# Two helices against an acidic groove and an arginine cluster: a binder for chloramphenicol phosphotransferase

The target was chloramphenicol phosphotransferase, an enzyme that inactivates the antibiotic chloramphenicol. The chosen site poses a mixed chemical problem. Target residues Leu87, Pro88, Leu91 and Trp95 form a greasy helical surface, Arg155, Arg158 and Arg165 gather positive charge, and Asp71, Asp115 and Glu120 supply negative charge close to Lys50. A binder must bury hydrophobic side chains and also place each charge beside its opposite.

Everything here was computed: no binder was made or tested, and both the structures and the effects on binding are predictions.

Target sequence: MSAEFISAAPVVPSAYSDAAAPYAAPAAPERETSARGLIIFLNGTSSSGKTSIAQELLRILDDPFFHMPVDAFHAMRTGRELAPGDLPAVLRRTWMGYHRAVAGMAAAGNNVVVDHVLSEPWRLRDCLSLFRPMDVVLVGVHCPREELERRERDRGDRPLGLAARQLDQVHRHGVYDIECDTGRFTPAQCAQHLKEFLADRPLPTAFQRLWDVGPRG

Starting binder: MTKEERKKKRQERLKEVNKQFNEAFRKLREARSSSGGSSALREKFSDEFEDAVFDVFEFYDEEEELER

A model of the two together, with the target as the first chain:
Amino acid sequence: MSAEFISAAPVVPSAYSDAAAPYAAPAAPERETSARGLIIFLNGTSSSGKTSIAQELLRILDDPFFHMPVDAFHAMRTGRELAPGDLPAVLRRTWMGYHRAVAGMAAAGNNVVVDHVLSEPWRLRDCLSLFRPMDVVLVGVHCPREELERRERDRGDRPLGLAARQLDQVHRHGVYDIECDTGRFTPAQCAQHLKEFLADRPLPTAFQRLWDVGPRG
Amino acid sequence: MTKEERKKKRQERLKEVNKQFNEAFRKLREARSSSGGSSALREKFSDEFEDAVFDVFEFYDEEEELER
């Protein structure tokens, strides 16, 4: 990539022709200070329905949204196997980069659906340090334990019990702007409820409440 | 169980956790590199990847607690 943009810069002829001044860009549009993007932050266990809700949101919301699933960022890395001892650091740096990319998209005025699993407290703390509290709608995507265990059995690819352990950690922070139950409602119904919620968001936001509580211990 | 037996079992568990992670990672990358690939398949392999990641950190969290 660093190739090349190559060759343009160091050899700018001093004799630009009388042709239109090719480097006179139009004035940049005035930046709108109130035009920051919204972050719809979906947090839930694997198999809770987060991605399906995100897809429905992109379909029904009136403004354009970027779906930014955390797993797309992981999938960008080389396929070469890492030494087992290196893996946690690489994964942590991937999450840190992902959170910063989301923050940058919102700061530039882009609306984003975040699709994440907050199974360790530091992941939420990193997001709290990066996102403006007013930009974030923190969504709890819940699925009842029995339904997750049923979905786990239907997948057949893992020993039972993983869903229960994830539930104990992913929702521990306990504070959301809005919560969805995919054991009772379809992803389309959850997305519609979220759309209606966006029209009149109450204050303080979940991020404001989480920030006011501060780091514990 | 002796200290050496515990260390060996933990190393064997680490190998299995890492093997499961690498398989899930491979599937995730393949599903996301396909243009026009099934949305359901991408979601399935995202779920499997997230599970494998959870097992990785559960292993290392357990290791920290044993050192206390």

The starting binder was a 68-residue minibinder that met the target with two helices. In the model, Phe21, Phe25 and Leu28 of its first helix lay against the target, while Arg29 hydrogen-bonded to the backbone of target Arg77. Its second helix brought Asp51 and Asp55 to the arginines and Phe54 and Phe57 to largely nonpolar surfaces. Each variant below was compared with the template, meaning the best design up to that point.

## Tyrosine in place of Glu43, valine in place of Phe54

The likely effect of tyrosine in place of Glu43 together with valine in place of Phe54 was that binding got much weaker, so the template stayed as it was. In the template, Glu43 rested on target Thr51 and hydrogen-bonded to Ser52, while Phe54 covered Ser119, Leu162, Arg165, Gln166 and Gln169. The model could not place either new side chain reliably. Valine is much smaller than phenylalanine and probably filled less of that surface, but the pair cannot be separated.

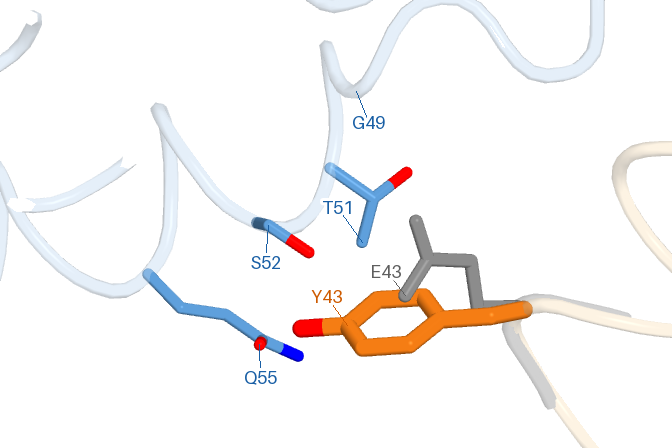
Tyrosine in place of Glu43, laid onto the earlier design's pose, with the old side chain gray, the new one orange and target residues Gly49, Thr51, Ser52 and Gln55 blue. Here and below, any dashes link polar atoms that lie close in one sampled model; a bond that most other predictions lack is treated as absent in the text.

## Aspartate in place of Asn22, tyrosine in place of Phe57

For the variant with aspartate in place of Asn22 and tyrosine in place of Phe57, we'd expect binding to be on par with the template's, and the mutations were not carried forward. Asn22 had packed on target Glu81; Asp22 put a like charge near it. Tyr57 kept Pro88, Leu91 and Trp95, lost Arg92 and Glu120, and gained a hydrogen bond to the backbone of Pro88. Tyrosine's retained aromatic ring may explain why so much of the contact survived.

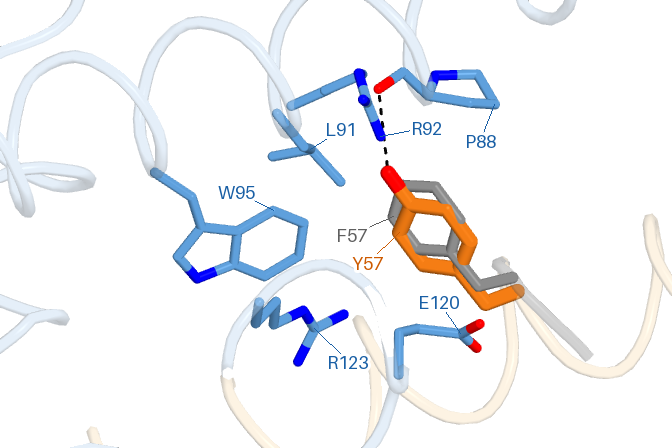
Tyrosine in place of Phe57, shown with target residues Pro88, Leu91, Arg92, Trp95, Glu120 and Arg123.

## Tyrosine in place of Phe25, lysine in place of Glu50

With tyrosine in place of Phe25 and lysine in place of Glu50, the binder was predicted to underperform the template, which was retained. Phe25 had packed on target Arg77; Tyr25 moved to His74 and Leu82, with a hydrogen bond to the backbone of His74. Glu50 had paired with target Lys50 despite sitting near Asp71 and Asp115. Its lysine replacement paired with Asp71 instead. That reversal put a positive charge where target Lys50 had been matched, a plausible cost, though Tyr25 may have contributed.

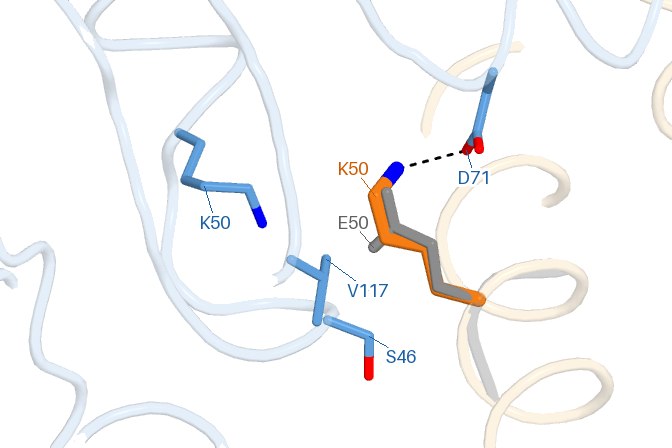
Lysine in place of Glu50, shown with target residues Ser46, Lys50, Asp71 and Val117.

## Tryptophan in place of Leu28, leucine in place of Asp51

Tryptophan in place of Leu28, leucine in place of Asp51; predicted effect: strongly unfavorable for binding. The template did not change. Trp28 kept Leu28's contacts with target Asp71 and Ala75 and added His74. Asp51, by contrast, had formed a salt bridge with Arg155 and hydrogen bonds to Ser46 and Gln166, and Leu51 kept none of these, packing on Leu162 and Arg165. An uncharged side chain cannot answer an arginine's charge, which probably hurt, although the tryptophan's share is unknown.

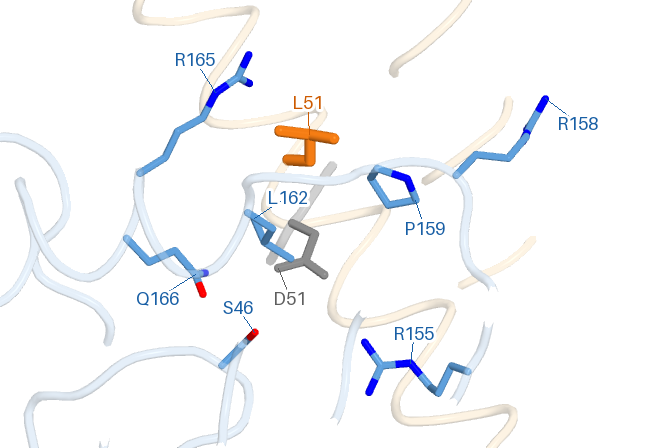
Leucine in place of Asp51, shown with target residues Ser46, Arg155, Arg158, Pro159, Leu162, Arg165 and Gln166.

## Valine in place of Phe21, aspartate in place of Glu48

Carrying valine in place of Phe21 and aspartate in place of Glu48, the modelled complex appeared about as stable as the template, which was kept. Phe21 had packed on target Leu87 and Leu91; the smaller Val21 reached only Leu87. Glu48 had made little contact, whereas Asp48 formed a salt bridge with Arg155 but also came near the like-charged Asp157. The new salt bridge may have offset the lost packing.

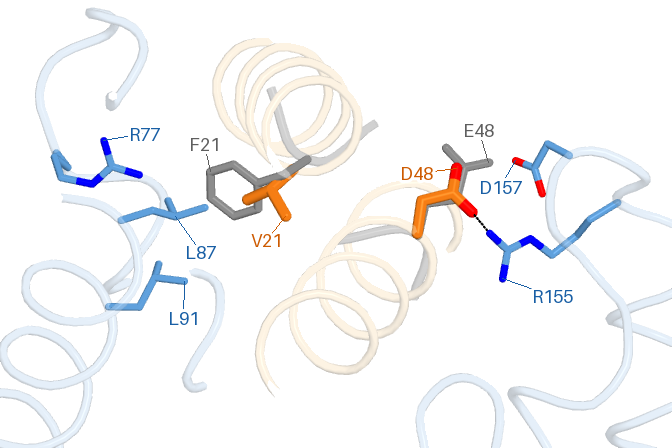
Valine in place of Phe21 and aspartate in place of Glu48, shown with target residues Arg77, Leu87, Leu91, Arg155 and Asp157.

## Leucine in place of Phe21, aspartate in place of Glu48

The likely effect of leucine in place of Phe21, again with aspartate in place of Glu48, was that binding got weaker, leaving the template unchanged. Like valine, Leu21 packed on target Leu87 and lost Leu91. Asp48 again paired with Arg155, but here binder Asp51 lost its own salt bridge to that arginine. The two aspartates may have competed for one partner. Why leucine should fare worse than valine is not evident from the contacts at position 21 itself.

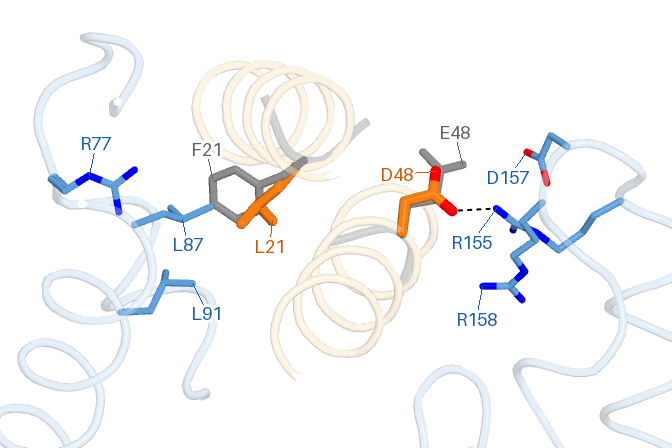
Leucine in place of Phe21 and aspartate in place of Glu48, shown with target residues Arg77, Leu87, Leu91, Arg155, Asp157 and Arg158.

## Threonine in place of Asn22, aspartate in place of Glu43

For the variant with threonine in place of Asn22 and aspartate in place of Glu43, we'd expect binding to be weaker than the template's, and neither mutation was adopted. Thr22 lost Asn22's packing on target Glu81 and found no lasting replacement. Asp43 still lay on Thr51 but lost the hydrogen bond to Ser52, perhaps because its side chain is shorter. That bond had also vanished in the valine variant without a predicted penalty, so its loss alone is a weak explanation.

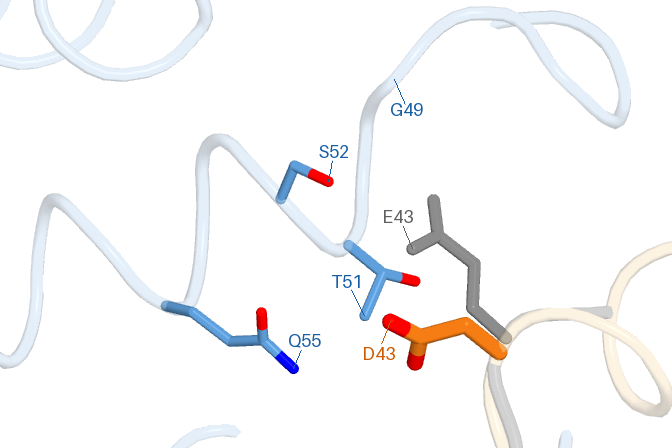
Aspartate in place of Glu43, shown with target residues Gly49, Thr51, Ser52 and Gln55.

## Methionine in place of Arg29, glutamate in place of Asp61

With methionine in place of Arg29 and glutamate in place of Asp61, the binder was predicted to fall far short of the template, which remained in use. Arg29 had packed on target Ala75 and Gly79 and hydrogen-bonded to the backbone of Arg77. Asp61 had sat near the like-charged Glu120. Neither replacement could be placed with confidence. Methionine's side chain cannot supply Arg29's hydrogen bond, a likely contributor; the change at position 61 at least preserved the charge.

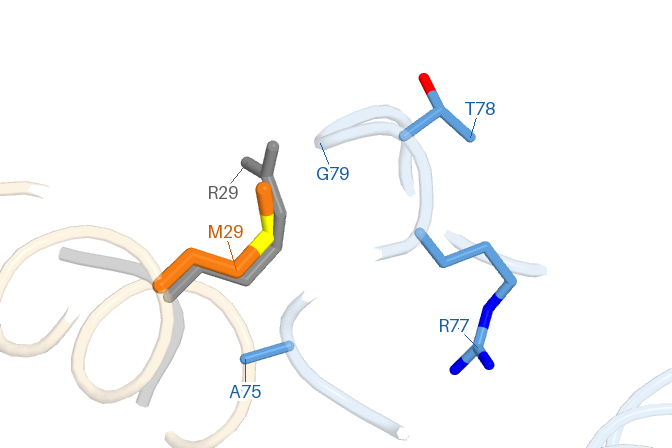
Methionine in place of Arg29, shown with target residues Ala75, Arg77, Thr78 and Gly79.

## Phenylalanine in place of Arg32, lysine in place of Glu43

Phenylalanine in place of Arg32, lysine in place of Glu43; predicted effect: favorable for binding. Both mutations were carried forward in a new template. Phe32 touched the same target residues as Arg32 had: Asp71, Ala72 and Ala75. Lys43 packed on Thr51 and Ser52, without Glu43's hydrogen bond to Ser52. Phenylalanine may suit the two alanines better than a charged arginine, but the contacts do not settle which mutation helped.

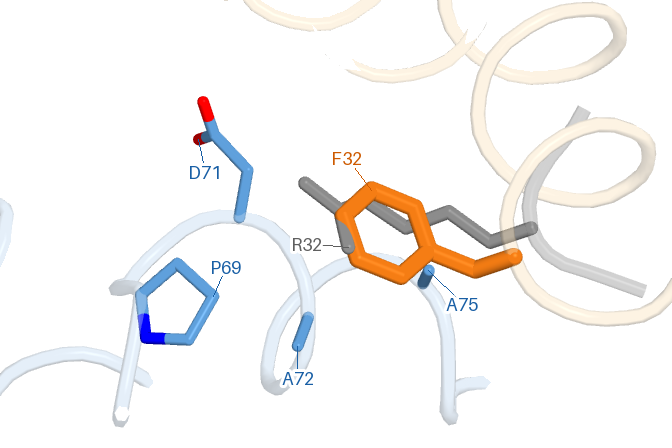
Phenylalanine in place of Arg32, shown with target residues Pro69, Asp71, Ala72 and Ala75.

## Threonine in place of Leu28, glutamate in place of Ser46

Carrying threonine in place of Leu28 and glutamate in place of Ser46, the modelled complex appeared much less stable than the template, which was not replaced. Leu28 had packed on target Asp71 and Ala75; Thr28 only grazed Ala75. Ser46 had hydrogen-bonded to Asp71, whereas Glu46 set a second negative charge beside it. That repulsion, along with the thinner packing at position 28, probably weakened the interface.

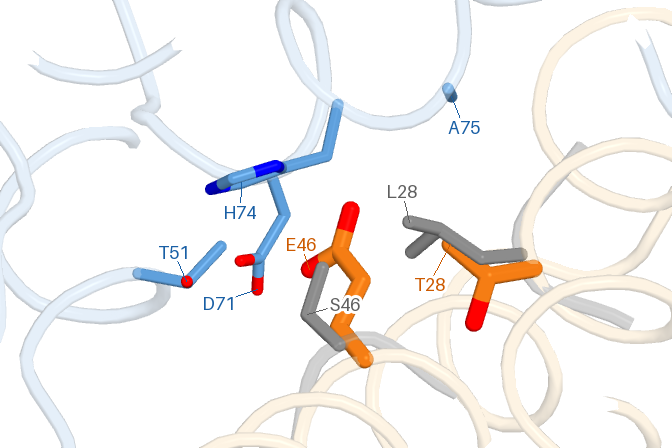
Glutamate in place of Ser46 and threonine in place of Leu28, shown with target residues Thr51, Asp71, His74 and Ala75.

## Leucine in place of Phe32, serine in place of Asp51

The likely effect of leucine in place of Phe32 together with serine in place of Asp51 was that binding got much weaker, and the template held. Leu32 kept target Asp71 and Ala75 but lost Ala72. Asp51 had formed salt bridges with Arg155 and Arg158 and a hydrogen bond to Ser46; Ser51 kept only a hydrogen bond to Arg158 and packing against it. Serine is polar but uncharged, so the lost charge pairing is a reasonable suspect.

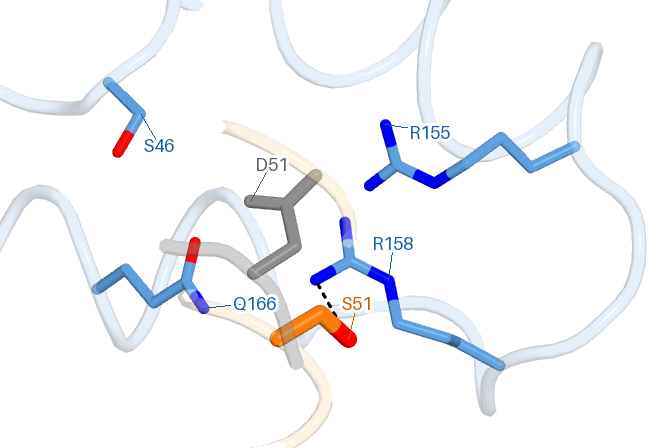
Serine in place of Asp51, shown with target residues Ser46, Arg155, Arg158 and Gln166.

## Leucine in place of Phe49, asparagine in place of Phe54

For the variant with leucine in place of Phe49 and asparagine in place of Phe54, we'd expect binding to be much weaker than the template's, and the mutations were set aside. Phe49 had packed on target Asp71 and His74, and Phe54 on Ser119, Leu162, Arg165, Gln166 and Gln169. Neither new side chain settled into a dependable position. Both aromatic rings were lost, and asparagine is also polar, so poorer packing is likely, with the blame undivided.

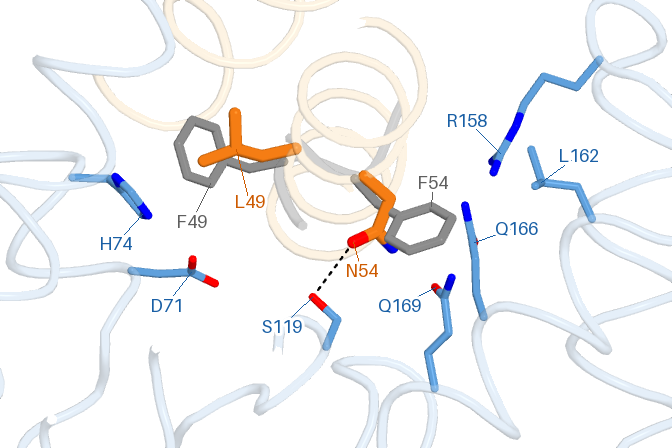
Asparagine in place of Phe54 and leucine in place of Phe49, shown with target residues Asp71, His74, Ser119, Arg158, Leu162, Gln166 and Gln169.

## Tyrosine in place of Phe21, methionine in place of Phe57

With tyrosine in place of Phe21 and methionine in place of Phe57, the binder was predicted to outperform the template, and it became the new one. Tyr21 kept the packing on target Leu87 and Leu91 and added a hydrogen bond to Arg77. Met57 kept all five of Phe57's neighbors: Pro88, Leu91, Arg92, Trp95 and Glu120. Tyrosine's mix of aromatic and polar character may account for some of the gain, though methionine's part was not isolated.

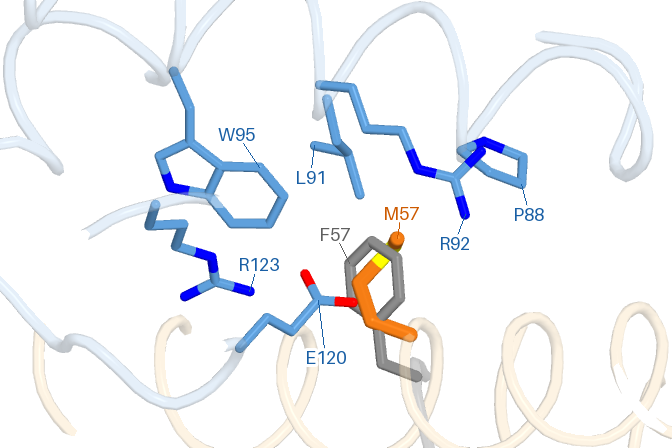
Methionine in place of Phe57, shown with target residues Pro88, Leu91, Arg92, Trp95, Glu120 and Arg123.

## Phenylalanine in place of Asn22, arginine in place of Lys44

Phenylalanine in place of Asn22, arginine in place of Lys44; predicted effect: neutral for binding. The template stood. Phe22 gave up Asn22's packing on target Glu81 and only skimmed Leu82 and Leu87. Position 44 had no steady target contact before or after, and both its side chains are positively charged. With so little contact gained or lost, a small effect is unsurprising.

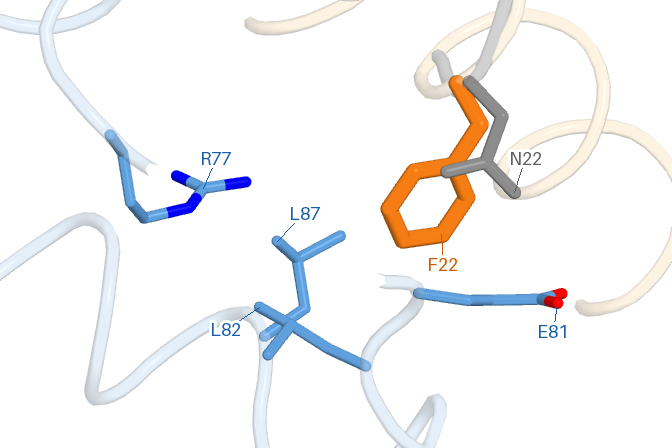
Phenylalanine in place of Asn22, shown with target residues Arg77, Glu81, Leu82 and Leu87.

## Phenylalanine in place of Asn22, alanine in place of Val53

Carrying phenylalanine in place of Asn22 and alanine in place of Val53, the modelled complex appeared about as stable as the template, which was left unaltered. Phe22 now packed on target Leu87 in exchange for Glu81. Ala53, smaller than valine, barely reached Trp95, which Val53 had packed against. The hydrophobic contact gained at one position may have balanced that lost at the other.

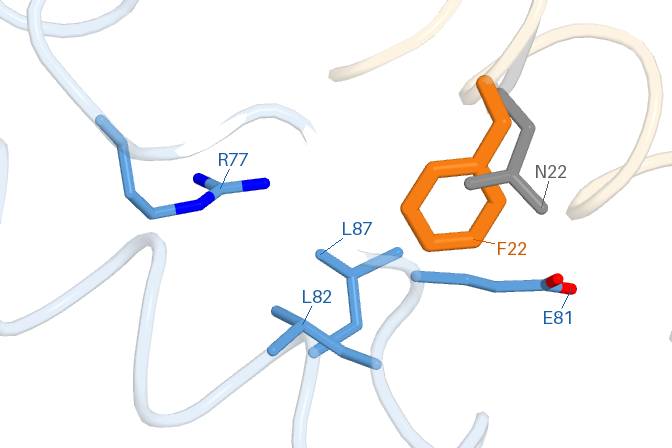
Phenylalanine in place of Asn22 in the variant with alanine in place of Val53, shown with target residues Arg77, Glu81, Leu82 and Leu87.

## The resulting binder

The best predicted design carried Tyr21, Phe32, Lys43 and Met57, and was predicted to bind better than the starting binder.

Final binder: MTKEERKKKRQERLKEVNKQYNEAFRKLREAFSSSGGSSALRKKFSDEFEDAVFDVMEFYDEEEELER

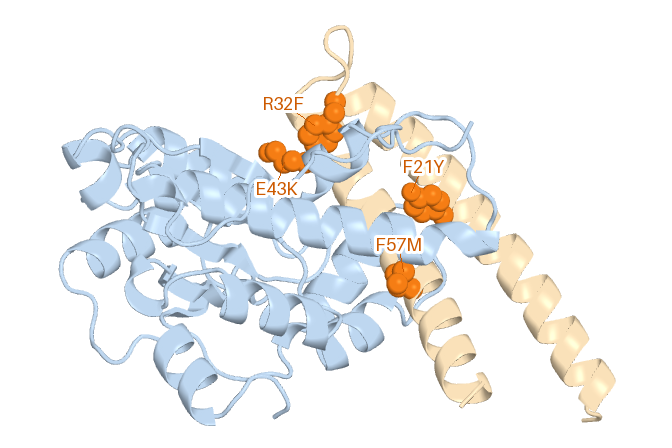
The whole final complex, with the target pale blue, the binder pale orange and the side chains that differ from the start shown as orange spheres.

## What this target wants from a binder

The predictions favor a negative charge at binder position 51, facing target Arg155 and Arg158. Leucine and serine there both accompanied large predicted losses, each alongside a different second mutation. Position 54 favors a large aromatic side chain over Leu162 and its neighbors, since valine and asparagine fared equally badly in mixed company.

On the first helix, position 21 favors tyrosine, which can cover Leu87 and Leu91 and also reach Arg77; valine looked tolerable and leucine less so. Position 28 seems best left as leucine and position 29 as arginine, while phenylalanine at position 32 suits Ala72 and Ala75. Position 57 accepts phenylalanine, tyrosine or methionine against Pro88, Leu91 and Trp95. Position 43 did well as lysine and poorly as aspartate or tyrosine, and position 22 appears forgiving, with threonine the doubtful choice. Because these mutations came in pairs, each preference is provisional.

The predictions advise against adding negative charge beside target Asp71, as glutamate at position 46 did, and against giving up the glutamate at position 50 that pairs with target Lys50. They favor a greasy, well-filled center, with acidic side chains kept for the arginines.